A binder to the DUF1272 domain-containing protein of Gluconacetobacter faced a chemically mixed site made largely of loops. Cysteines lay beside acidic and basic side chains, a short helix added polar groups, and the C-terminal tail offered prolines and a phenylalanine. The problem was to cover the nonpolar surfaces without leaving polar groups unpartnered.

Target sequence: MLEMRPNCECCDRDLPPSDMGALICSFECTFCVSCAENRLGGRCPNCGGNLVARPTRADHFLEKSPASTTRVLKPEGCAPSFG

Starting minibinder, 94 residues: SKELRDKYPGESYFIVNVKDKEKLDLYYKRMEGVAEILLEKLKEFGAVEVEVEKMKSGNLTVFFYFEEKVSMEENKKIDKKILENESLILSVLQ

Modelled complex:
């Protein structure tokens, strides 16, 4: 089952299932359109595959198969990170 | 914010990792002051607004907004300028 992840791995913005601005690789790493275009050049930094628009999940199926709540953040491949 | 993202086509950002979550609000207030200083330094690249956001991860992200889309090449230059100010940014966490 496709994992609907909660956030952009670059900038940590929320990407709820209804957000049309989420892109994924074949391993379901998830990025916002801004980071995918302007920082990643359309390529997943983890696997090297292309990034494509994440499909939507109908609301009644979200009740049965909800989105993941596990946040992954890996900014080192995307943007400056401090601390 | 969604409002600024909708208003501005261009953005850049950096992330501050916060380990002491009890101090998040203190670091946020300090970072607002630092963010205004950094905005002045980034005006040469066209930055017009800055926003510090408390993220659900418990980190801070500092977003800069631009009236034009920021290319990958421009992001590299902006990132270099941000990195040159590491000491100022890290002072927030003291």
């Amino acid at each position: 089952m496709l994992e609907m992840r909660p956030n952009c791995e670059c900038c940590d913005r929320d990407l709820p299932p209804s957000d049309m601005g989420a892109l994924i690789c074949s391993f379901e790493c998830t990025f916002c359109v801004s980071c995918a275009e302007n920082r990643l050049g359309g390529r997943c930094p983890n696997c090297g595959g292309n990034l494509v628009a994440r499909p939507t999940r109908a609301d009644h199926f979200l009740e049965k198969s909800p989105a993941s709540t596990t946040r992954v953040l890996k900014p080192e491949g995307c943007a400056p990170s401090f601390g | 914010s969604k409002e600024l993202r909708d208003k501005y086509p261009g953005e850049s950002y950096f992330i501050v990792n916060v380990k002491d979550k009890e101090k998040l609000d203190l670091y946020y207030k300090r970072m607002e002051g630092v963010a205004e200083i950094l905005l002045e330094k980034l005006k040469e690249f066209g930055a017009v607004e800055v926003e510090v956001e408390k993220m659900k991860s418990g980190n801070l992200t500092v977003f800069f907004y631009f009236e034009e889309k920021v290319s990958m090449e421009e992001n590299k230059k902006i990132d270099k300028k941000i990195l040159e100010n590491e000491s100022l940014i890290l002072s927030v966490l003291q």

All structures and changes in binding were computed, not measured in a laboratory. Each step began from the working design, the best so far, and its substitutions were kept only if they improved the prediction.

## Step 1: N17E

Asn17, in a binder loop, hydrogen-bonded to target Ser81 and the backbone of Phe82 and Gly83. N17E left predicted binding about the same. Glutamate retained only the main-chain pairing with Phe82, suggesting that the asparagine's side-chain bonds contributed little.

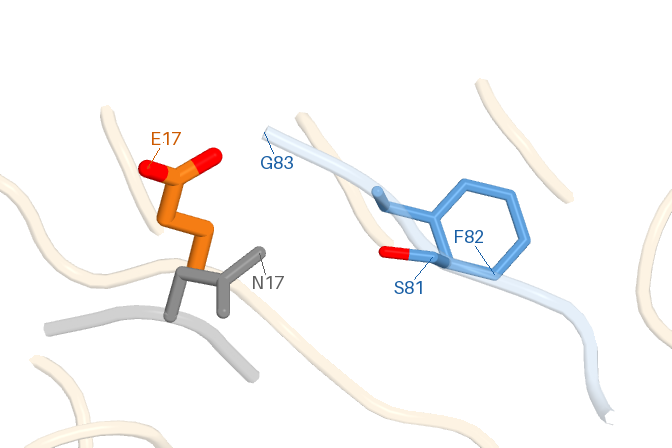
N17E beside target Ser81, Phe82 and Gly83, with the old side chain gray, the new one orange and target residues blue. The close-ups each come from a single predicted structure, whose polar contacts are dashed; a bond that most other predictions lack is treated as absent in the text.

## Step 2: K69Q

K69Q replaced a binder loop lysine that formed a salt bridge with target Glu37. The calculation had no clear preference. Glutamine hydrogen-bonded to target Asn38 instead, perhaps trading one modest polar interaction for another.

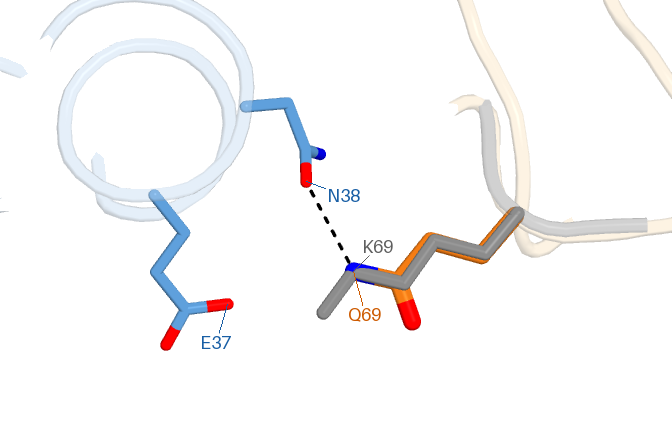
K69Q with target Glu37 and Asn38.

## Step 3: Y13F/N17E/M72L

Tyr13, on the binder's first strand, lay against target Cys10, Cys11, Cys35, Arg39 and Ala79, while Met72, on its third helix, touched target Asn38 and Gly41. Changing both alongside N17E gave a variant that came out level. Phe13 kept the ring's contacts, and Leu72 also reached target Arg39. The tyrosine hydroxyl appeared dispensable.

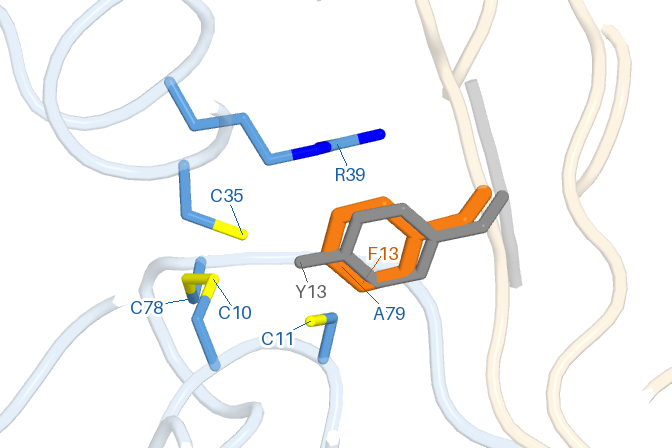
Y13F among target Cys10, Cys11, Cys35 and Arg39.

## Step 4: Y13N/N17E/F63W

Here N17E accompanied removal of the Tyr13 ring and enlargement of binder Phe63, a third-strand residue that only grazed target Arg13. Predicted binding hardly moved. Asn13 hydrogen-bonded to the backbone of target Cys11, and Trp63 rested against Cys11 and Arg13. A loss at one position may have offset a gain at the other.

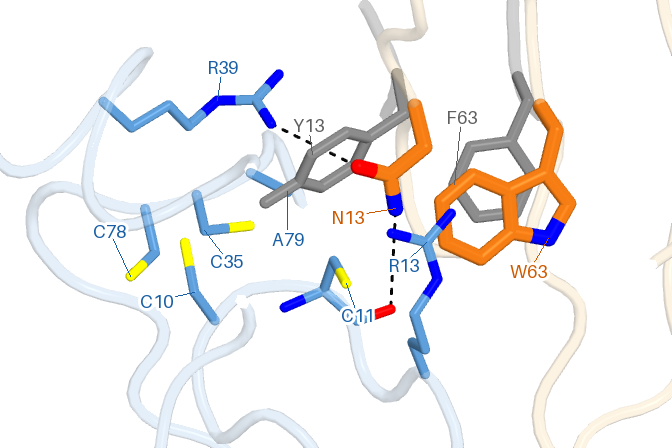
Y13N/F63W near target Cys11, Arg13 and Arg39.

## Step 5: D79L

Asp79, on the binder's third helix, formed a salt bridge with target Arg39 and touched Pro80. D79L was strongly disfavored by the calculation. Leucine contacted both residues but could not pair with the arginine's charge, which probably left that charge poorly compensated.

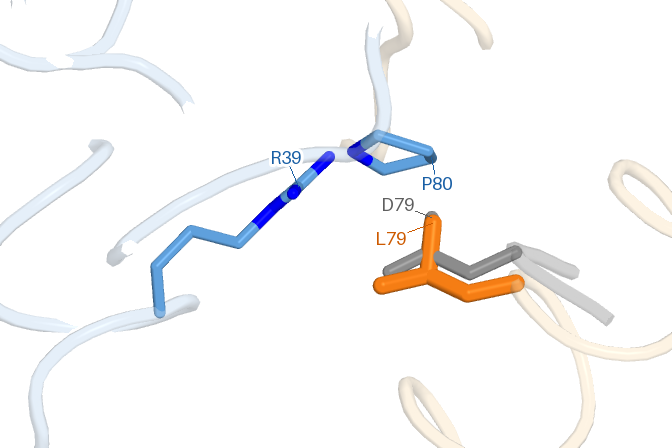
D79L with target Arg39 and Pro80.

## Step 6: Y13F/N17E/E68K

Y13F and N17E, facing the target's cysteines and tail respectively, were combined with E68K, in a binder loop position without persistent target contact. The variant came out ahead in the prediction and became the working design.

Phe13 preserved the ring packing, and binder Ile15 and Phe63 gained contact with target Leu73 and Cys11, respectively. Similar changes had appeared without benefit in step 3, however, and Lys68 found no steady partner. The contacts did not explain the gain, and no single substitution could be credited.

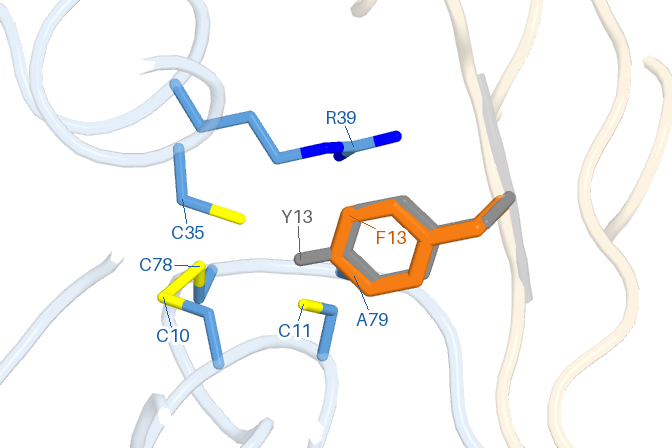
Y13F against target Cys10, Cys11, Cys35 and Ala79.

## Step 7: T61N

Binder Thr61, on the third strand, hydrogen-bonded to the backbone of target Cys11. T61N made little difference to the prediction, so threonine stayed. Asparagine preserved the bond, suggesting that either small polar side chain could serve.

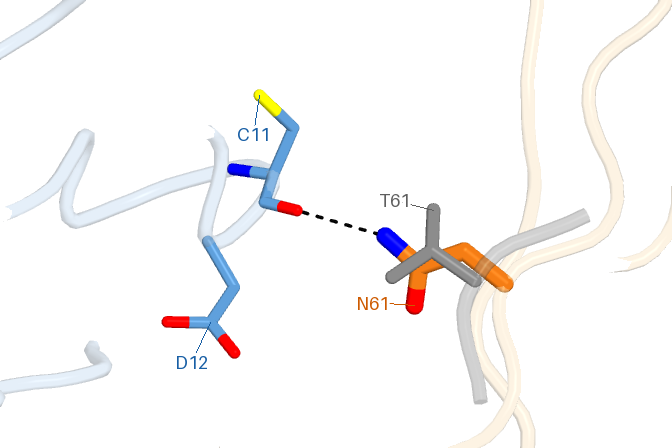
T61N beside target Cys11 and Asp12.

## Step 8: D79E

D79E lengthened the binder's acidic partner for target Arg39 by one methylene group. It was predicted to diminish binding sharply. The salt bridge survived, but binder Ser12 lost its hydrogen bond to Arg39, and binder Met72 lost contact with Asn38 and Arg39. Together with D79L, this implied that the position needed both the charge and the short reach of aspartate.

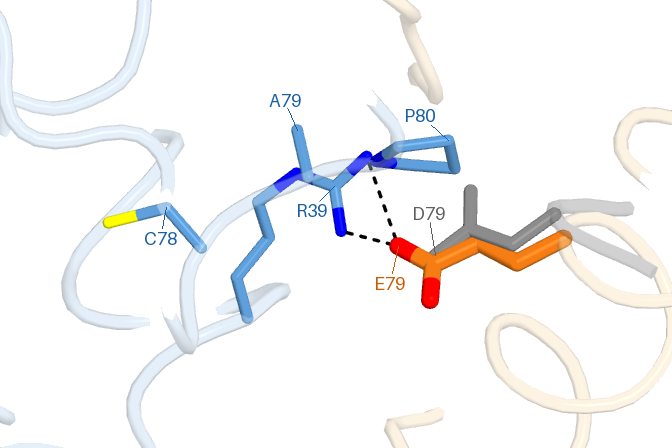
D79E near target Arg39, Cys78, Ala79 and Pro80.

## Step 9: E86L

Glu86, on the binder's third helix, lay against target Phe82. With E86L, the design came out behind in the prediction. Leucine still touched the ring, but binder Ile82 and Leu83 lost contact with target Pro80, as did binder Ile15 with target Leu73. The substitution may have shifted the packing around the tail.

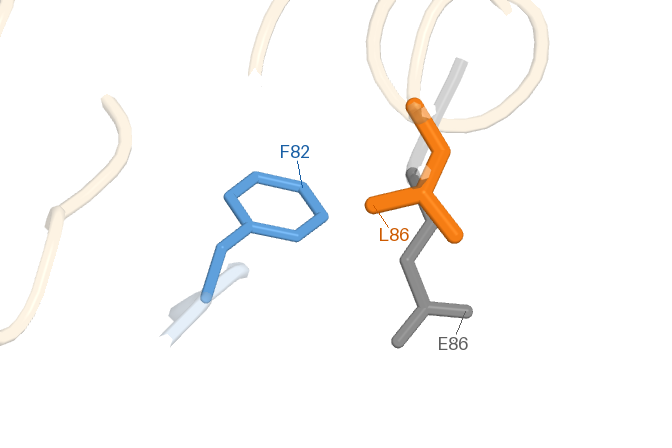
E86L beside target Phe82.

## Step 10: S12D

S12D placed a charge on the binder's first strand, where serine hydrogen-bonded to target Arg39. The calculation disfavored it. Asp12 formed a salt bridge with Arg39, while binder Met72 lost contact with target Asn38. Since binder Asp79 already paired with that arginine, another carboxylate may not have repaid the cost of shedding its water.

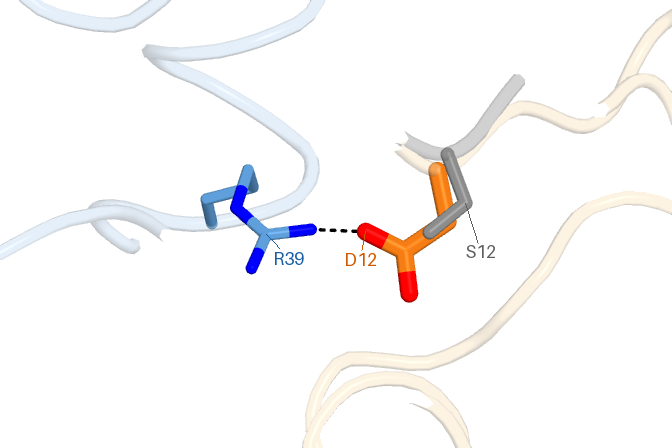
S12D with target Arg39.

## Step 11: F63W

Binder Phe63 by now touched target Cys11 and Arg13. F63W, made alone, was predicted to boost binding and was carried forward. Tryptophan met the same residues, probably covering them more fully. Binder Lys19 also gained a hydrogen bond to the backbone of target Gly83, and binder Asn75 settled against target Arg39. In step 4, the different background, including Y13N, may have masked this benefit.

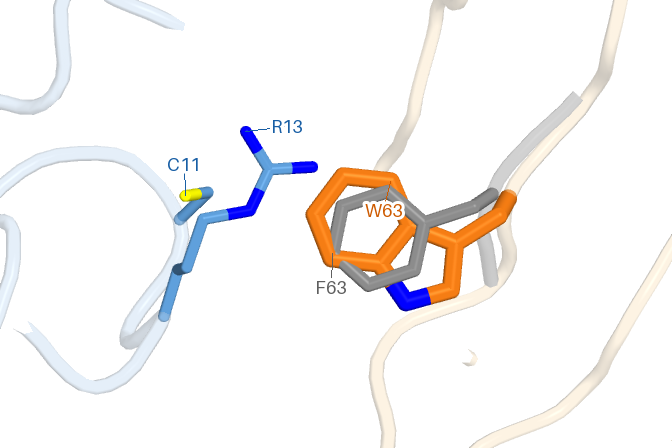
F63W against target Cys11 and Arg13.

## Step 12: E17W

Binder Glu17 held the target only through main-chain pairing with Phe82. E17W was favored by the calculation and entered the working design. Tryptophan kept that pairing, hydrogen-bonded to target Ser81, and lay across Leu73, Pro75, Ser81 and Gly83. Its broad indole ring apparently covered tail surface that glutamate had left unused, outweighing the loss of binder Lys19's bond to Gly83.

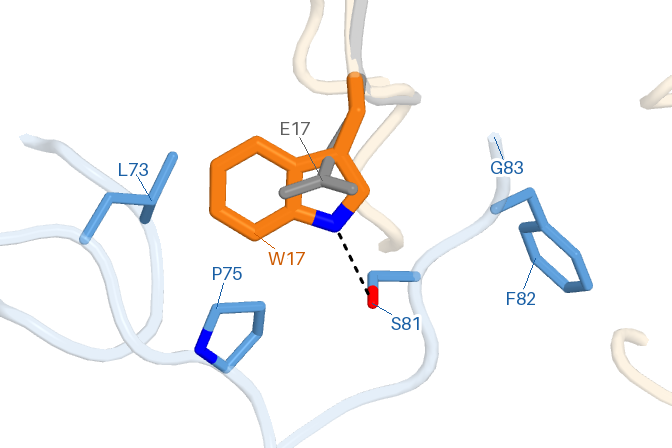
E17W with target Leu73, Pro75, Ser81, Phe82 and Gly83.

## Step 13: L83W

Leu83, on the binder's third helix, contacted target Pro80 and Phe82. L83W finished about even in the prediction and was not kept. Tryptophan reached no new partners, so its extra bulk seemed merely tolerated.

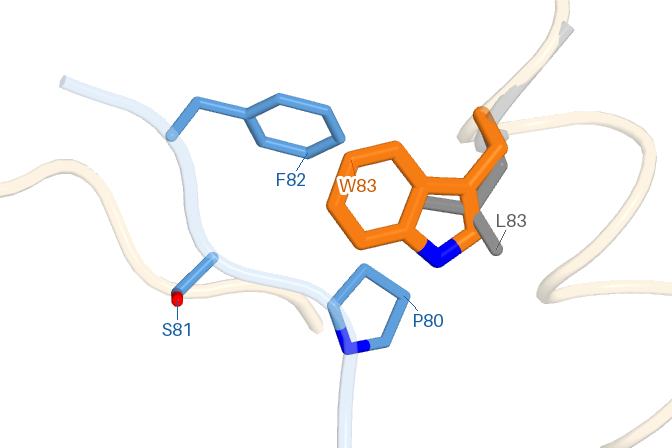
L83W near target Pro80, Ser81 and Phe82.

## Step 14: S12W/W17V/W63D

These substitutions replaced binder Ser12, bonded to target Arg39, and the tryptophans covering the target's tail and its Cys11 and Arg13. The variant fell far behind in the prediction. Trp12 touched Arg39 and Pro80 without the hydrogen bond, Val17 packed only against Gly83, and Asp63 made no lasting contact. Lost aromatic coverage was a plausible cause, though the effects could not be separated.

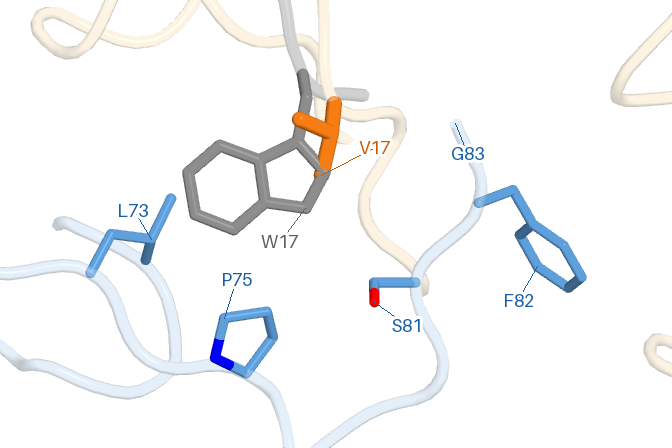
W17V beside target Leu73, Pro75, Ser81 and Gly83.

## Step 15: I15S/W17S/N75Q

Ile15, on the binder's first strand, touched target Cys11, Leu73, Pro75 and Ser81, sharing the tail with binder Trp17. Asn75, on the third helix, hydrogen-bonded to target Arg39 and the Asn38 backbone. Replacing all three was heavily disfavored by the calculation. The serines kept their main-chain bonds but lost most of the packing, and Gln75 touched Arg39 without either hydrogen bond. Backbone pairing apparently could not make up for these combined losses.

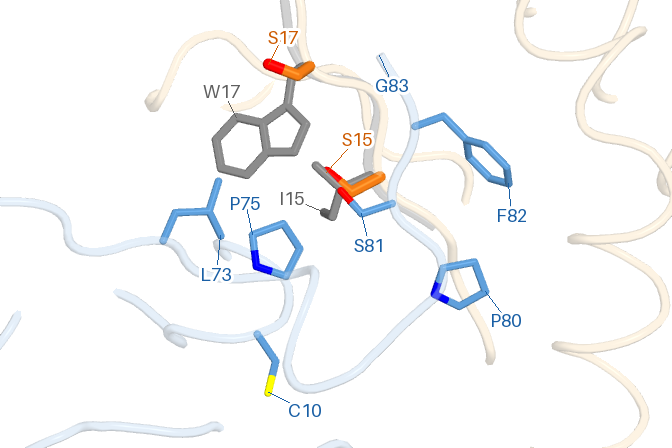
I15S/W17S near target Leu73, Pro75, Pro80 and Phe82.

## Step 16: E11M/F13M/N75W

Binder Glu11, on the first strand, formed a salt bridge with target Arg13 and a hydrogen bond with Ser34. It was replaced together with binder Phe13, over the cysteines, and Asn75, beside target Arg39. Predicted binding was greatly diminished. Met11 merely touched Ser34, Met13 no longer reached Cys35, and Trp75 held Asn38 but left Arg39. Removing polar partners from both target arginines probably contributed, although no substitution was tested alone.

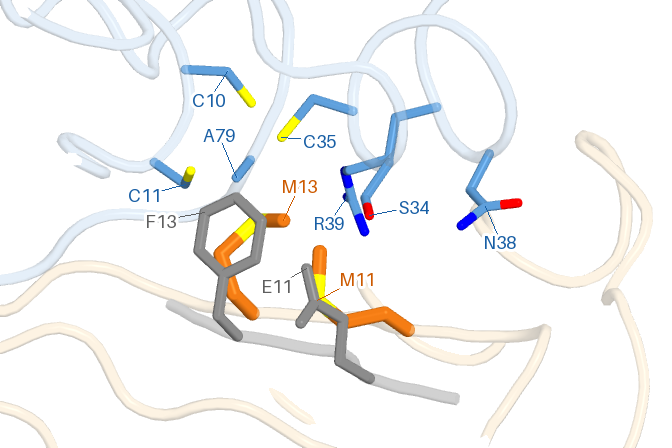
E11M/F13M with target Cys10, Cys11, Ser34, Cys35 and Arg39.

## Step 17: I15W/W17F/T61L

This step altered binder Ile15 and Trp17, both against the tail, and Thr61, bonded to the backbone of target Cys11. The combination came out far behind in the prediction. Trp15 added contacts with target Cys10 and Asp12, but Phe17 covered less of the tail and Leu61 lost the hydrogen bond. Binder Ser57 also lost its bond to Asp12. Crowding by Trp15 was one possible cause, inseparable from these losses.

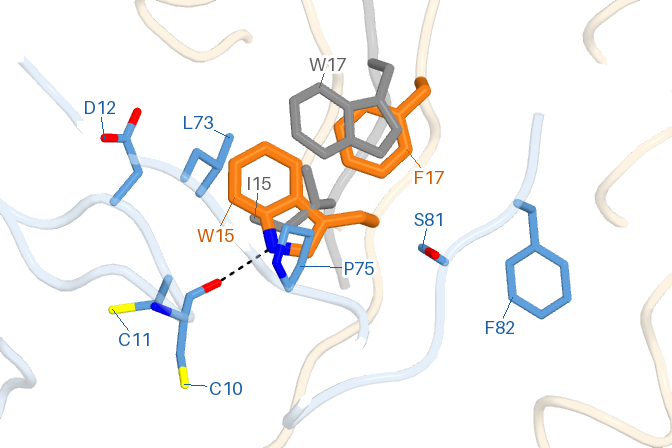
I15W/W17F near target Cys10, Asp12, Leu73, Pro75 and Ser81.

## The resulting design

The best design was the one reached in step 12. It carried Y13F/N17W/F63W/E68K relative to the start and came out far ahead of it in the prediction, with a confidently modelled interface.

Final sequence: SKELRDKYPGESFFIVWVKDKEKLDLYYKRMEGVAEILLEKLKEFGAVEVEVEKMKSGNLTVWFYFEKKVSMEENKKIDKKILENESLILSVLQ

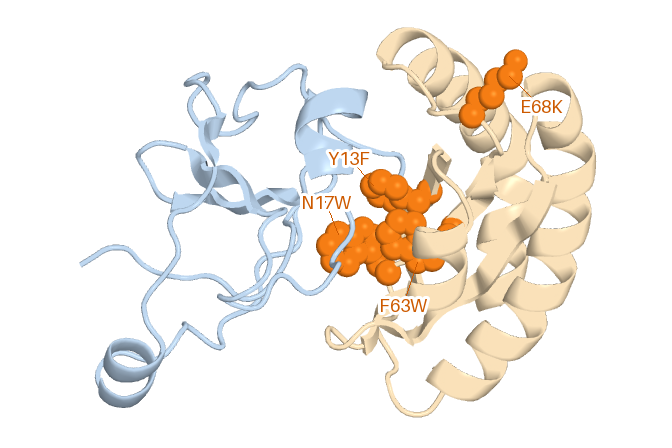
The final complex, with the target pale blue, the binder pale orange and side chains that differ from the start as orange spheres.

The predictions favored a binder that paired its backbone with the target's tail at positions 15 and 17 and covered the adjoining surface with Ile15 and Trp17. Binder Phe14 and the third helix enclosed target Pro80 and Phe82. Near the target's cysteines, the favored design placed aromatic rings at binder positions 13 and 63 and a small hydrogen-bonding side chain at 61. The tryptophans at 17 and 63 were the only gains shown individually.

Around target Arg39, the predictions favored a precise polar arrangement: aspartate at binder position 79, neutral serine at 12 and, less certainly, asparagine at 75. The changes to avoid were lengthening or neutralizing binder Asp79, adding an acid at 12, replacing Glu86 with leucine, and stripping several packing or hydrogen-bonding side chains at once.